Scientist: A tryptophan sits on a helix of our target, a VapC family toxin from a Rhizobium type II toxin-antitoxin system. Our binder is a nanobody, and both chains are numbered sequentially, without an antibody scheme.

The target is: MSVIIDTNVLVRAIVQDNAEEAERAMAVLAAHEVVIPNQTFCELIWVLGRVYKLSHGELIGVVSAWSDTEGVVVDTAAVAAGLAIMKRGGDFADGIVAFEGRRMGGSVLATFDRRAARILADEGNECILV

The starting nanobody is: EVQLVESGGGLVQPGGSLRLSCAASDYTVIFNMMGWYRQAPGKGREFVAAISSGGSPNYADSVKGRFTISRDNSKNTVYLQMNSLRAEDTAVYYCAAWKFGPDFKKYWGQGTQVTVSS

The predicted pose of the binder on its target:
Amino acid sequence: MSVIIDTNVLVRAIVQDNAEEAERAMAVLAAHEVVIPNQTFCELIWVLGRVYKLSHGELIGVVSAWSDTEGVVVDTAAVAAGLAIMKRGGDFADGIVAFEGRRMGGSVLATFDRRAARILADEGNECILV
Amino acid sequence: EVQLVESGGGLVQPGGSLRLSCAASDYTVIFNMMGWYRQAPGKGREFVAAISSGGSPNYADSVKGRFTISRDNSKNTVYLQMNSLRAEDTAVYYCAAWKFGPDFKKYWGQGTQVTVSS
């Protein structure tokens, strides 16, 4: 059985600040092939960064390790796009937004964020500042 | 590099018992979970049992009540006591270990054959 994993299951397995919930999360992850959707990764990164204060480098490591593990199915191209943005100092979610939007037929990302636009453009994602 | 080494497989009659052991080679790694999968000929690998570092076991429905998993954290070793063995338990049994956290890693042993046959 292949199981879709939400943000809180990953948080419990990664942070392990609640022993009972962590054991339950880890039991599911040990027993099944798992699927981590792009939205789950975006939420995970936000929670780990804002609530648990992981550094930017630690967050890159989390996404890399969890996406590259046997038995974990991810949207490989989207995750690669998100990681490419992070490695330039940007936000994972911005890379996912640009990738998914382009896959749906969009060509240019409109944003208020000058720094995000510059980083996205450096990775080949055309942007307009609004 | 972590290596998992299984032992205890063999040939046994239906209704018999076997005890599998699996030791990890690197005592500096603390595994959140250790456990067992099995693979019968022509089938995929299936979950059998796992046990947390705190001693909380989890079993596949097909083995509940017949198999008991345990671990010795000081020896970095996991055990599977298999009782009331049936022909459908015939498989290669693979030790597995999981390290959860920011780095997610799975480790596999090379497998040990269990054959339940008259």

Colleague: All the structures and binding effects here are computed estimates, not measurements. The nanobody's CDR3 loop lies against target Trp66, while CDR1 meets target Gln16 and Met26, and CDR2 reaches target Glu23.

Scientist: Would you expect G101R to destabilise the complex?

Colleague: Yes, probably severely. Gly101 in CDR3 hydrogen-bonds through its backbone to target Trp66. The arginine design cannot be placed reliably, perhaps because the loop has no room for a long, charged side chain.

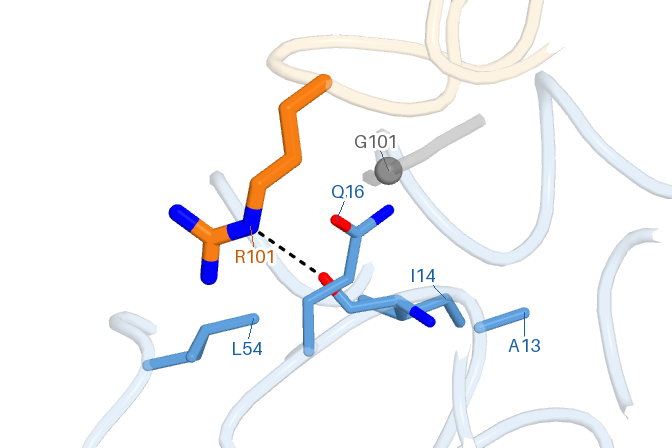
G101R, with the old residue gray, the new one orange, and target Ala13, Ile14, Gln16 and Leu54 blue. The close-ups each come from a single predicted structure, whose polar contacts are dashed; some don't hold up in repeat predictions, and the text doesn't count them.

Scientist: What would W98S do to the strength of binding?

Colleague: Probably weaken it greatly. Trp98 in CDR3 rests on target Ala30. Small, polar serine presumably cannot replace that nonpolar cover, and no dependable binding arrangement emerges.

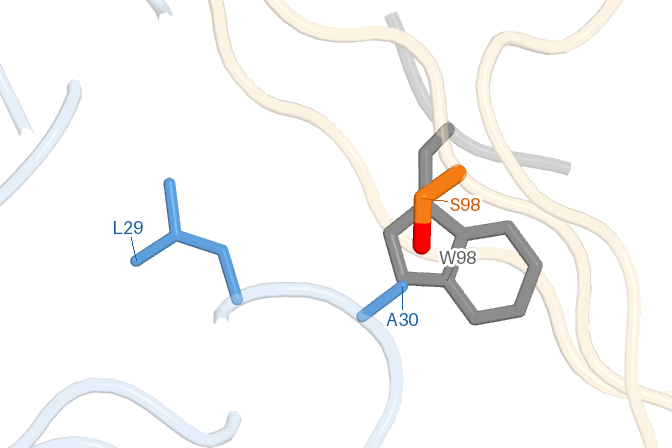
W98S beside target Leu29 and Ala30.

Scientist: Is a design with P102E and D103S likely to gain or lose affinity?

Colleague: Likely to lose a lot. Binder Pro102 touches target Ile14 and makes a backbone hydrogen bond to Trp66, while binder Asp103 only grazes target Ala65. The new complex is uncertain, and neither mutation can be blamed alone.

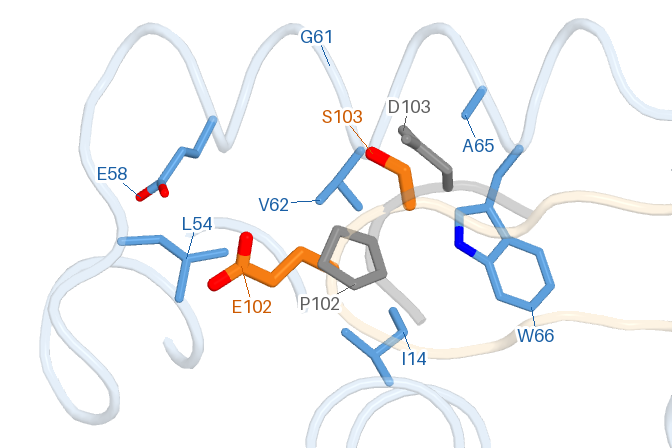
P102E and D103S near target Ile14, Val62, Ala65 and Trp66.

Scientist: What happens to affinity with G101L and D103E?

Colleague: Predicted affinity falls sharply. Both mutations enlarge CDR3 residues, one beside target Trp66 and one near Ala65. Without a trustworthy structure, their effects cannot be traced.

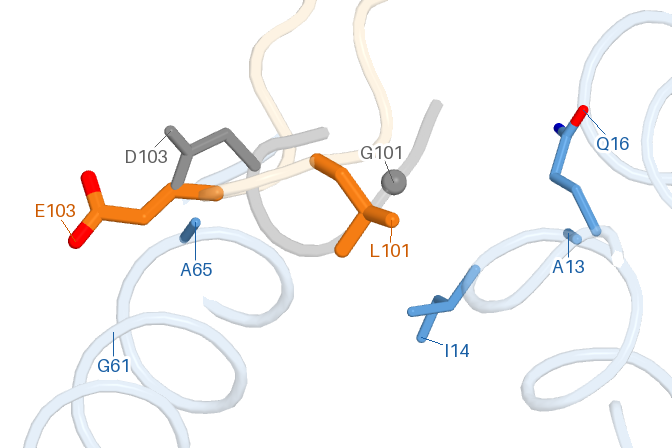
G101L and D103E near target Ala13, Ile14, Gly61 and Ala65.

Scientist: What happens to binding when the nanobody carries S52N and P102L?

Colleague: It probably improves greatly, making this design the current lead. In CDR2, Asn52 keeps serine's hydrogen bond to target Glu23, although binder Ser56 loses its own. Binder Leu102 trades proline's contacts with target Ile14 and Trp66 for Leu54, and binder Met33 shifts from target Met26 to Ala30. Leucine's longer reach may suit this nonpolar patch, but this design cannot separate the mutations.

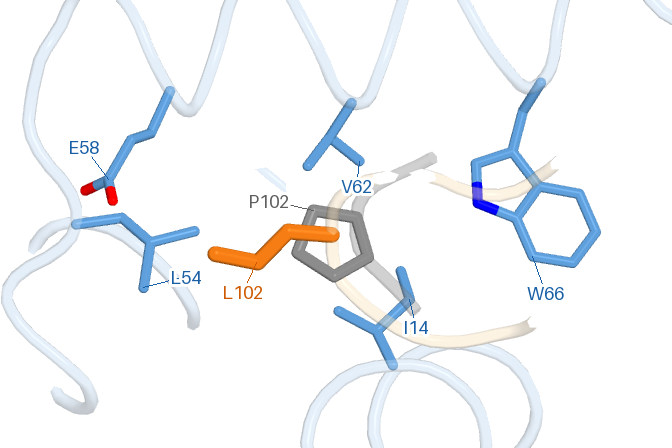
P102L among target Ile14, Leu54, Val62 and Trp66.

Scientist: Before I order G101Q, does it hurt binding?

Colleague: Yes, predicted binding suffers badly. In the current lead, Gly101 forms a backbone-to-backbone hydrogen bond with target Ala13. Glutamine leaves the placement unresolved, suggesting that this close approach needs glycine's small size or flexibility.

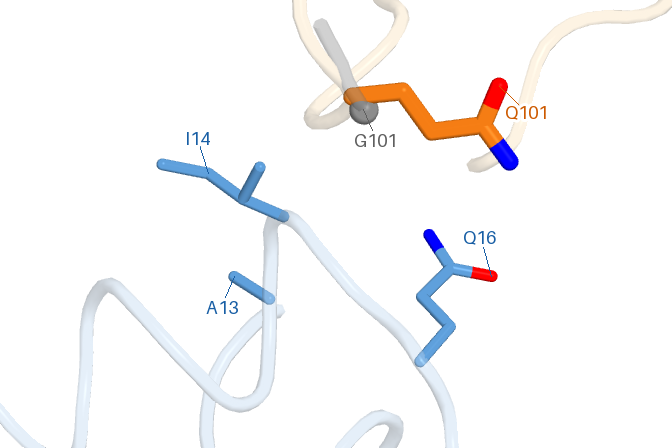
G101Q beside target Ala13, Ile14 and Gln16.

Scientist: Would you expect F100N to destabilise the complex?

Colleague: Yes, most likely by a wide margin. The ring of Phe100 in CDR3 nestles among target Ala13, Met26, Leu29 and Trp66. Asparagine gives no reliable complex, plausibly because a small amide suits those greasy surroundings poorly.

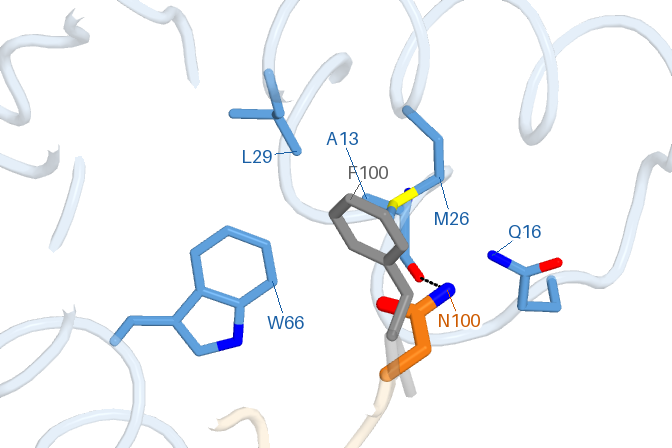
F100N among target Ala13, Met26, Leu29 and Trp66.

Scientist: What would F100Y do to binding strength, if anything?

Colleague: Probably weaken it greatly. Tyrosine keeps target Ala13, Met26 and Leu29 and adds a backbone hydrogen bond to Gln16, but loses Trp66. Binder Lys106 also leaves target Thr69, and binder Met33 returns to target Met26. The added hydroxyl may be hard to accommodate among nonpolar neighbours.

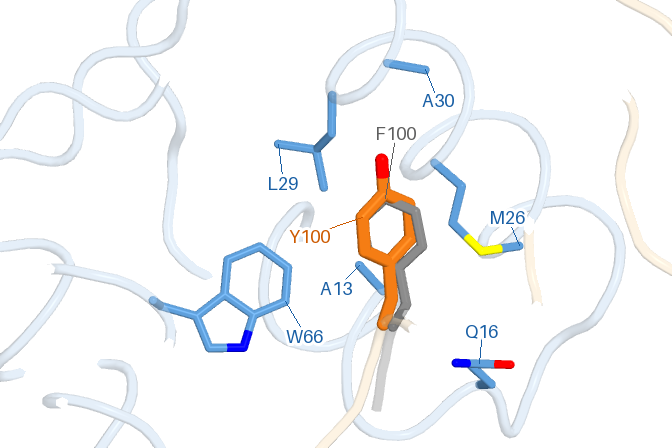
F100Y among target Ala13, Gln16, Met26, Leu29 and Trp66.

Scientist: Is the F104H design likely to gain or lose affinity?

Colleague: Likely to lose it. Like Phe104, histidine in this CDR3 position lies against target Ala65, Trp66 and Thr69, and it adds a hydrogen bond to Thr69. Binder Met33 loses target Ala30. I suspect the smaller, more polar ring covers this surface less well.

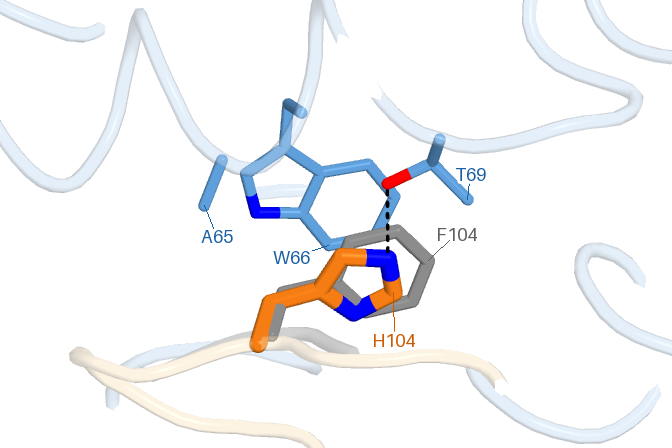
F104H against target Ala65, Trp66 and Thr69.

Scientist: What happens to affinity when W98F is introduced?

Colleague: Computed affinity rises, and the mutation joins the current lead. Phenylalanine still covers target Ala30. Binder Phe104 gains target Leu29, while binder Phe100 loses target Trp66. A smaller ring may let the neighbouring side chains settle more favourably.

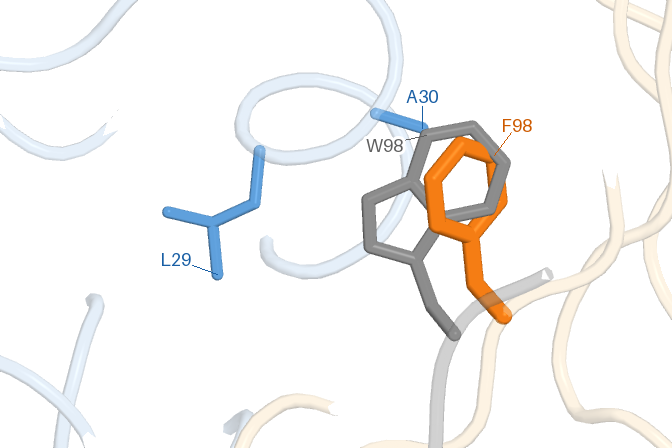
W98F beside target Leu29 and Ala30.

Scientist: What happens to binding with N58R?

Colleague: It probably stays level, so the current lead keeps Asn58. That CDR2 residue skims target Ala27 and Ala31. Arginine leans more fully on Ala27, with no evident benefit.

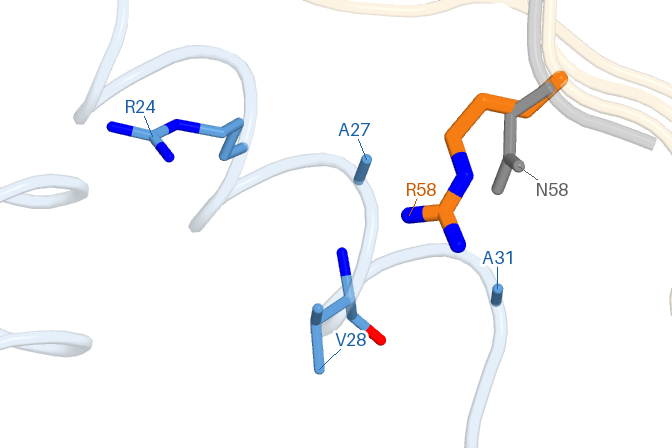
N58R near target Arg24, Ala27, Val28 and Ala31.

Scientist: Before N52S goes on the order sheet, does it hurt binding?

Colleague: No, it is predicted to help, and the current lead takes serine back. Either residue hydrogen-bonds to target Glu23, but with serine, binder Ser56 bonds to it again and binder Met33 regains target Met26. This suggests that P102L drives the earlier paired gain.

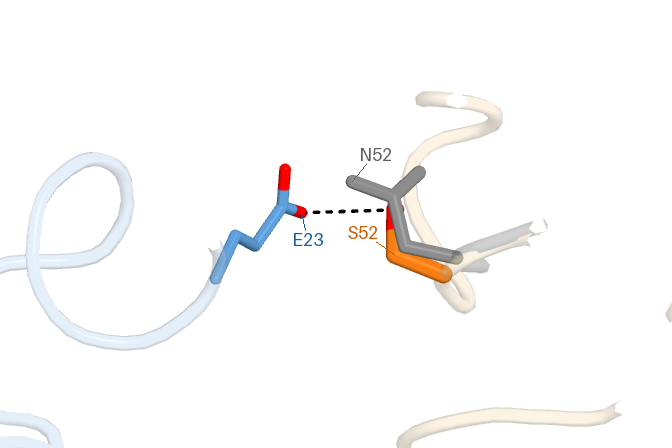
N52S beside target Glu23.

Scientist: Would F98Y with L102V destabilise the complex?

Colleague: Yes, probably substantially. Binder Tyr98 still meets target Ala30, and binder Val102 meets target Val62 as leucine does in the current lead, but binder Phe104 loses target Leu29. The extra hydroxyl, the shorter branched side chain, or both could be responsible.

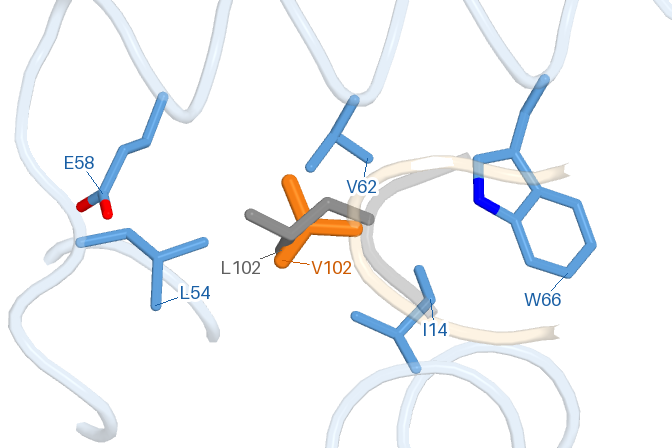
L102V among target Ile14, Leu54, Val62 and Trp66.

Scientist: What would F104H do to binding in this lead?

Colleague: Probably weaken it greatly. Binder Phe104 now touches target Leu29, Trp66, Thr69 and Val72. Histidine keeps the backbone bond to Thr69 but loses Leu29 and Val72, and binder Leu102 loses its backbone bond to target Trp66. Both histidine designs point to a need for a nonpolar ring.

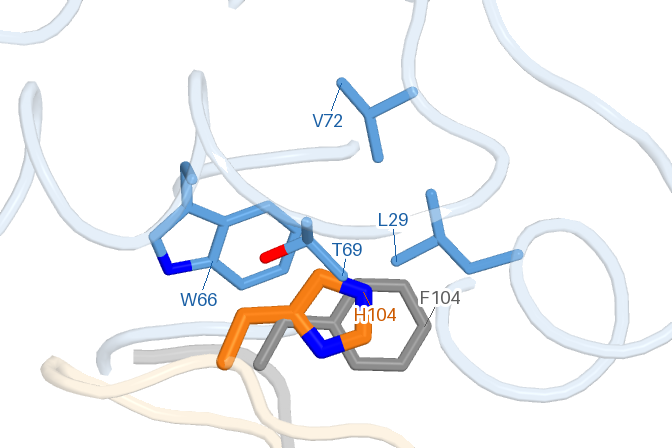
F104H among target Leu29, Trp66, Thr69 and Val72.

Scientist: Is a design with F98P and F100L likely to gain or lose affinity?

Colleague: Likely to lose heavily. It removes the binder rings covering target Ala30, Met26 and Leu29, and proline may also distort the backbone. No convincing complex emerges, so each mutation's share is unknown.

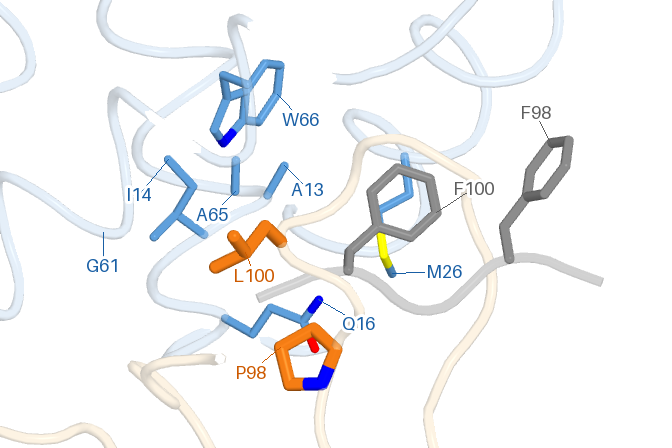
F98P and F100L with target Ala13, Gln16, Met26 and Trp66.

Scientist: What happens to affinity with G101L alone?

Colleague: Modelled affinity falls steeply. Glycine's backbone bond to target Trp66 disappears, and leucine merely brushes target Ile14 and Trp66. Charged, polar and nonpolar replacements all fare poorly, which implicates size or backbone shape.

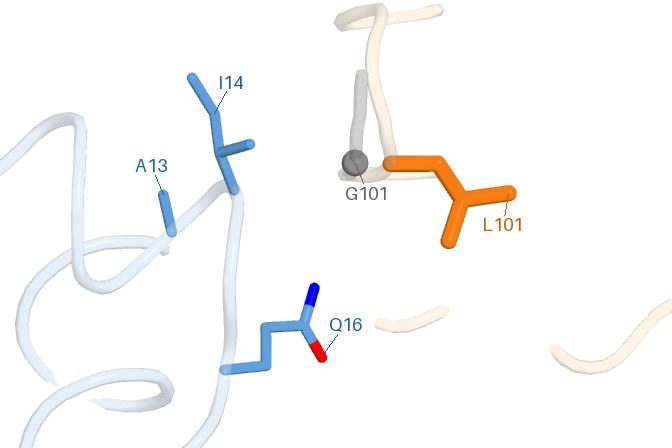
G101L beside target Ala13, Ile14 and Gln16.

Scientist: What happens to binding when the nanobody carries S52G?

Colleague: It probably stays level, and the current lead keeps serine. Glycine gives up the hydrogen bond to target Glu23 and hardly reaches it, so that bond appears dispensable.

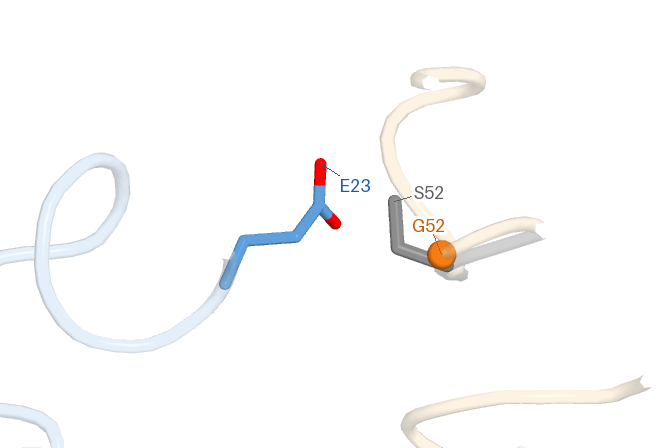
S52G beside target Glu23.

Scientist: Before I order M33V with G54N, do they hurt binding?

Colleague: No, the pair is predicted to be essentially neutral, and it is not carried forward. Met33 in CDR1 rests on target Met26 and Ala27, whereas valine only grazes Met26 and Ala30. Binder position 54 scarcely meets target Glu23 either way. The contacts do not explain why the lost packing costs so little.

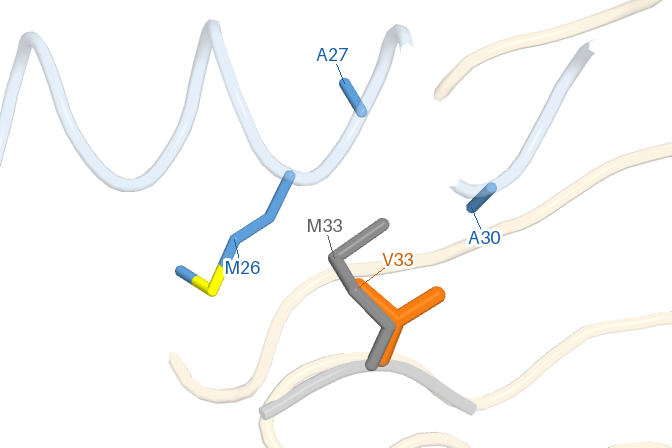
M33V near target Met26, Ala27 and Ala30.

Scientist: Which design comes out best overall?

Colleague: The starting nanobody with W98F and P102L. It is predicted to bind far better than the start, with a confidently modelled interface.

Its sequence is: EVQLVESGGGLVQPGGSLRLSCAASDYTVIFNMMGWYRQAPGKGREFVAAISSGGSPNYADSVKGRFTISRDNSKNTVYLQMNSLRAEDTAVYYCAAFKFGLDFKKYWGQGTQVTVSS

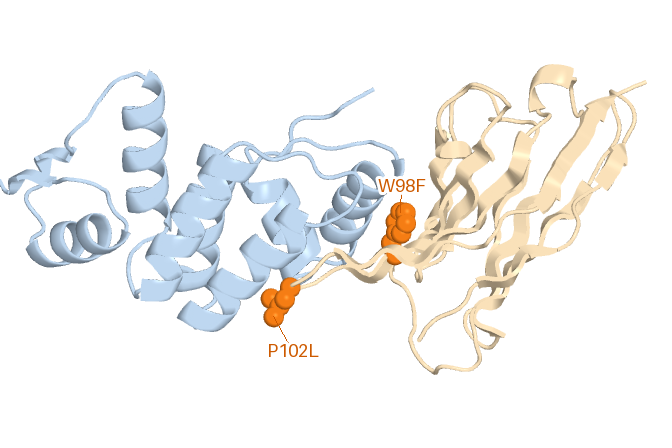
The whole final complex, with the target pale blue, the binder pale orange, and the W98F and P102L side chains as orange spheres.

Scientist: So what does this target want from a binder?

Colleague: The predictions favour a largely nonpolar CDR3 to carry the interface: Phe98 over target Ala30, Phe100 against target Met26 and Leu29, Leu102 on target Val62, and Phe104 among target Leu29, Trp66, Thr69 and Val72. They favour glycine at binder position 101, with its backbone bonded to target Trp66. Near target Glu23, serine or glycine suits binder position 52, while positions 33, 54 and 58 tolerate the changes tried. They argue against enlarging Gly101, removing the loop's aromatic rings, or making positions 100 and 104 more polar, even when that adds a hydrogen bond.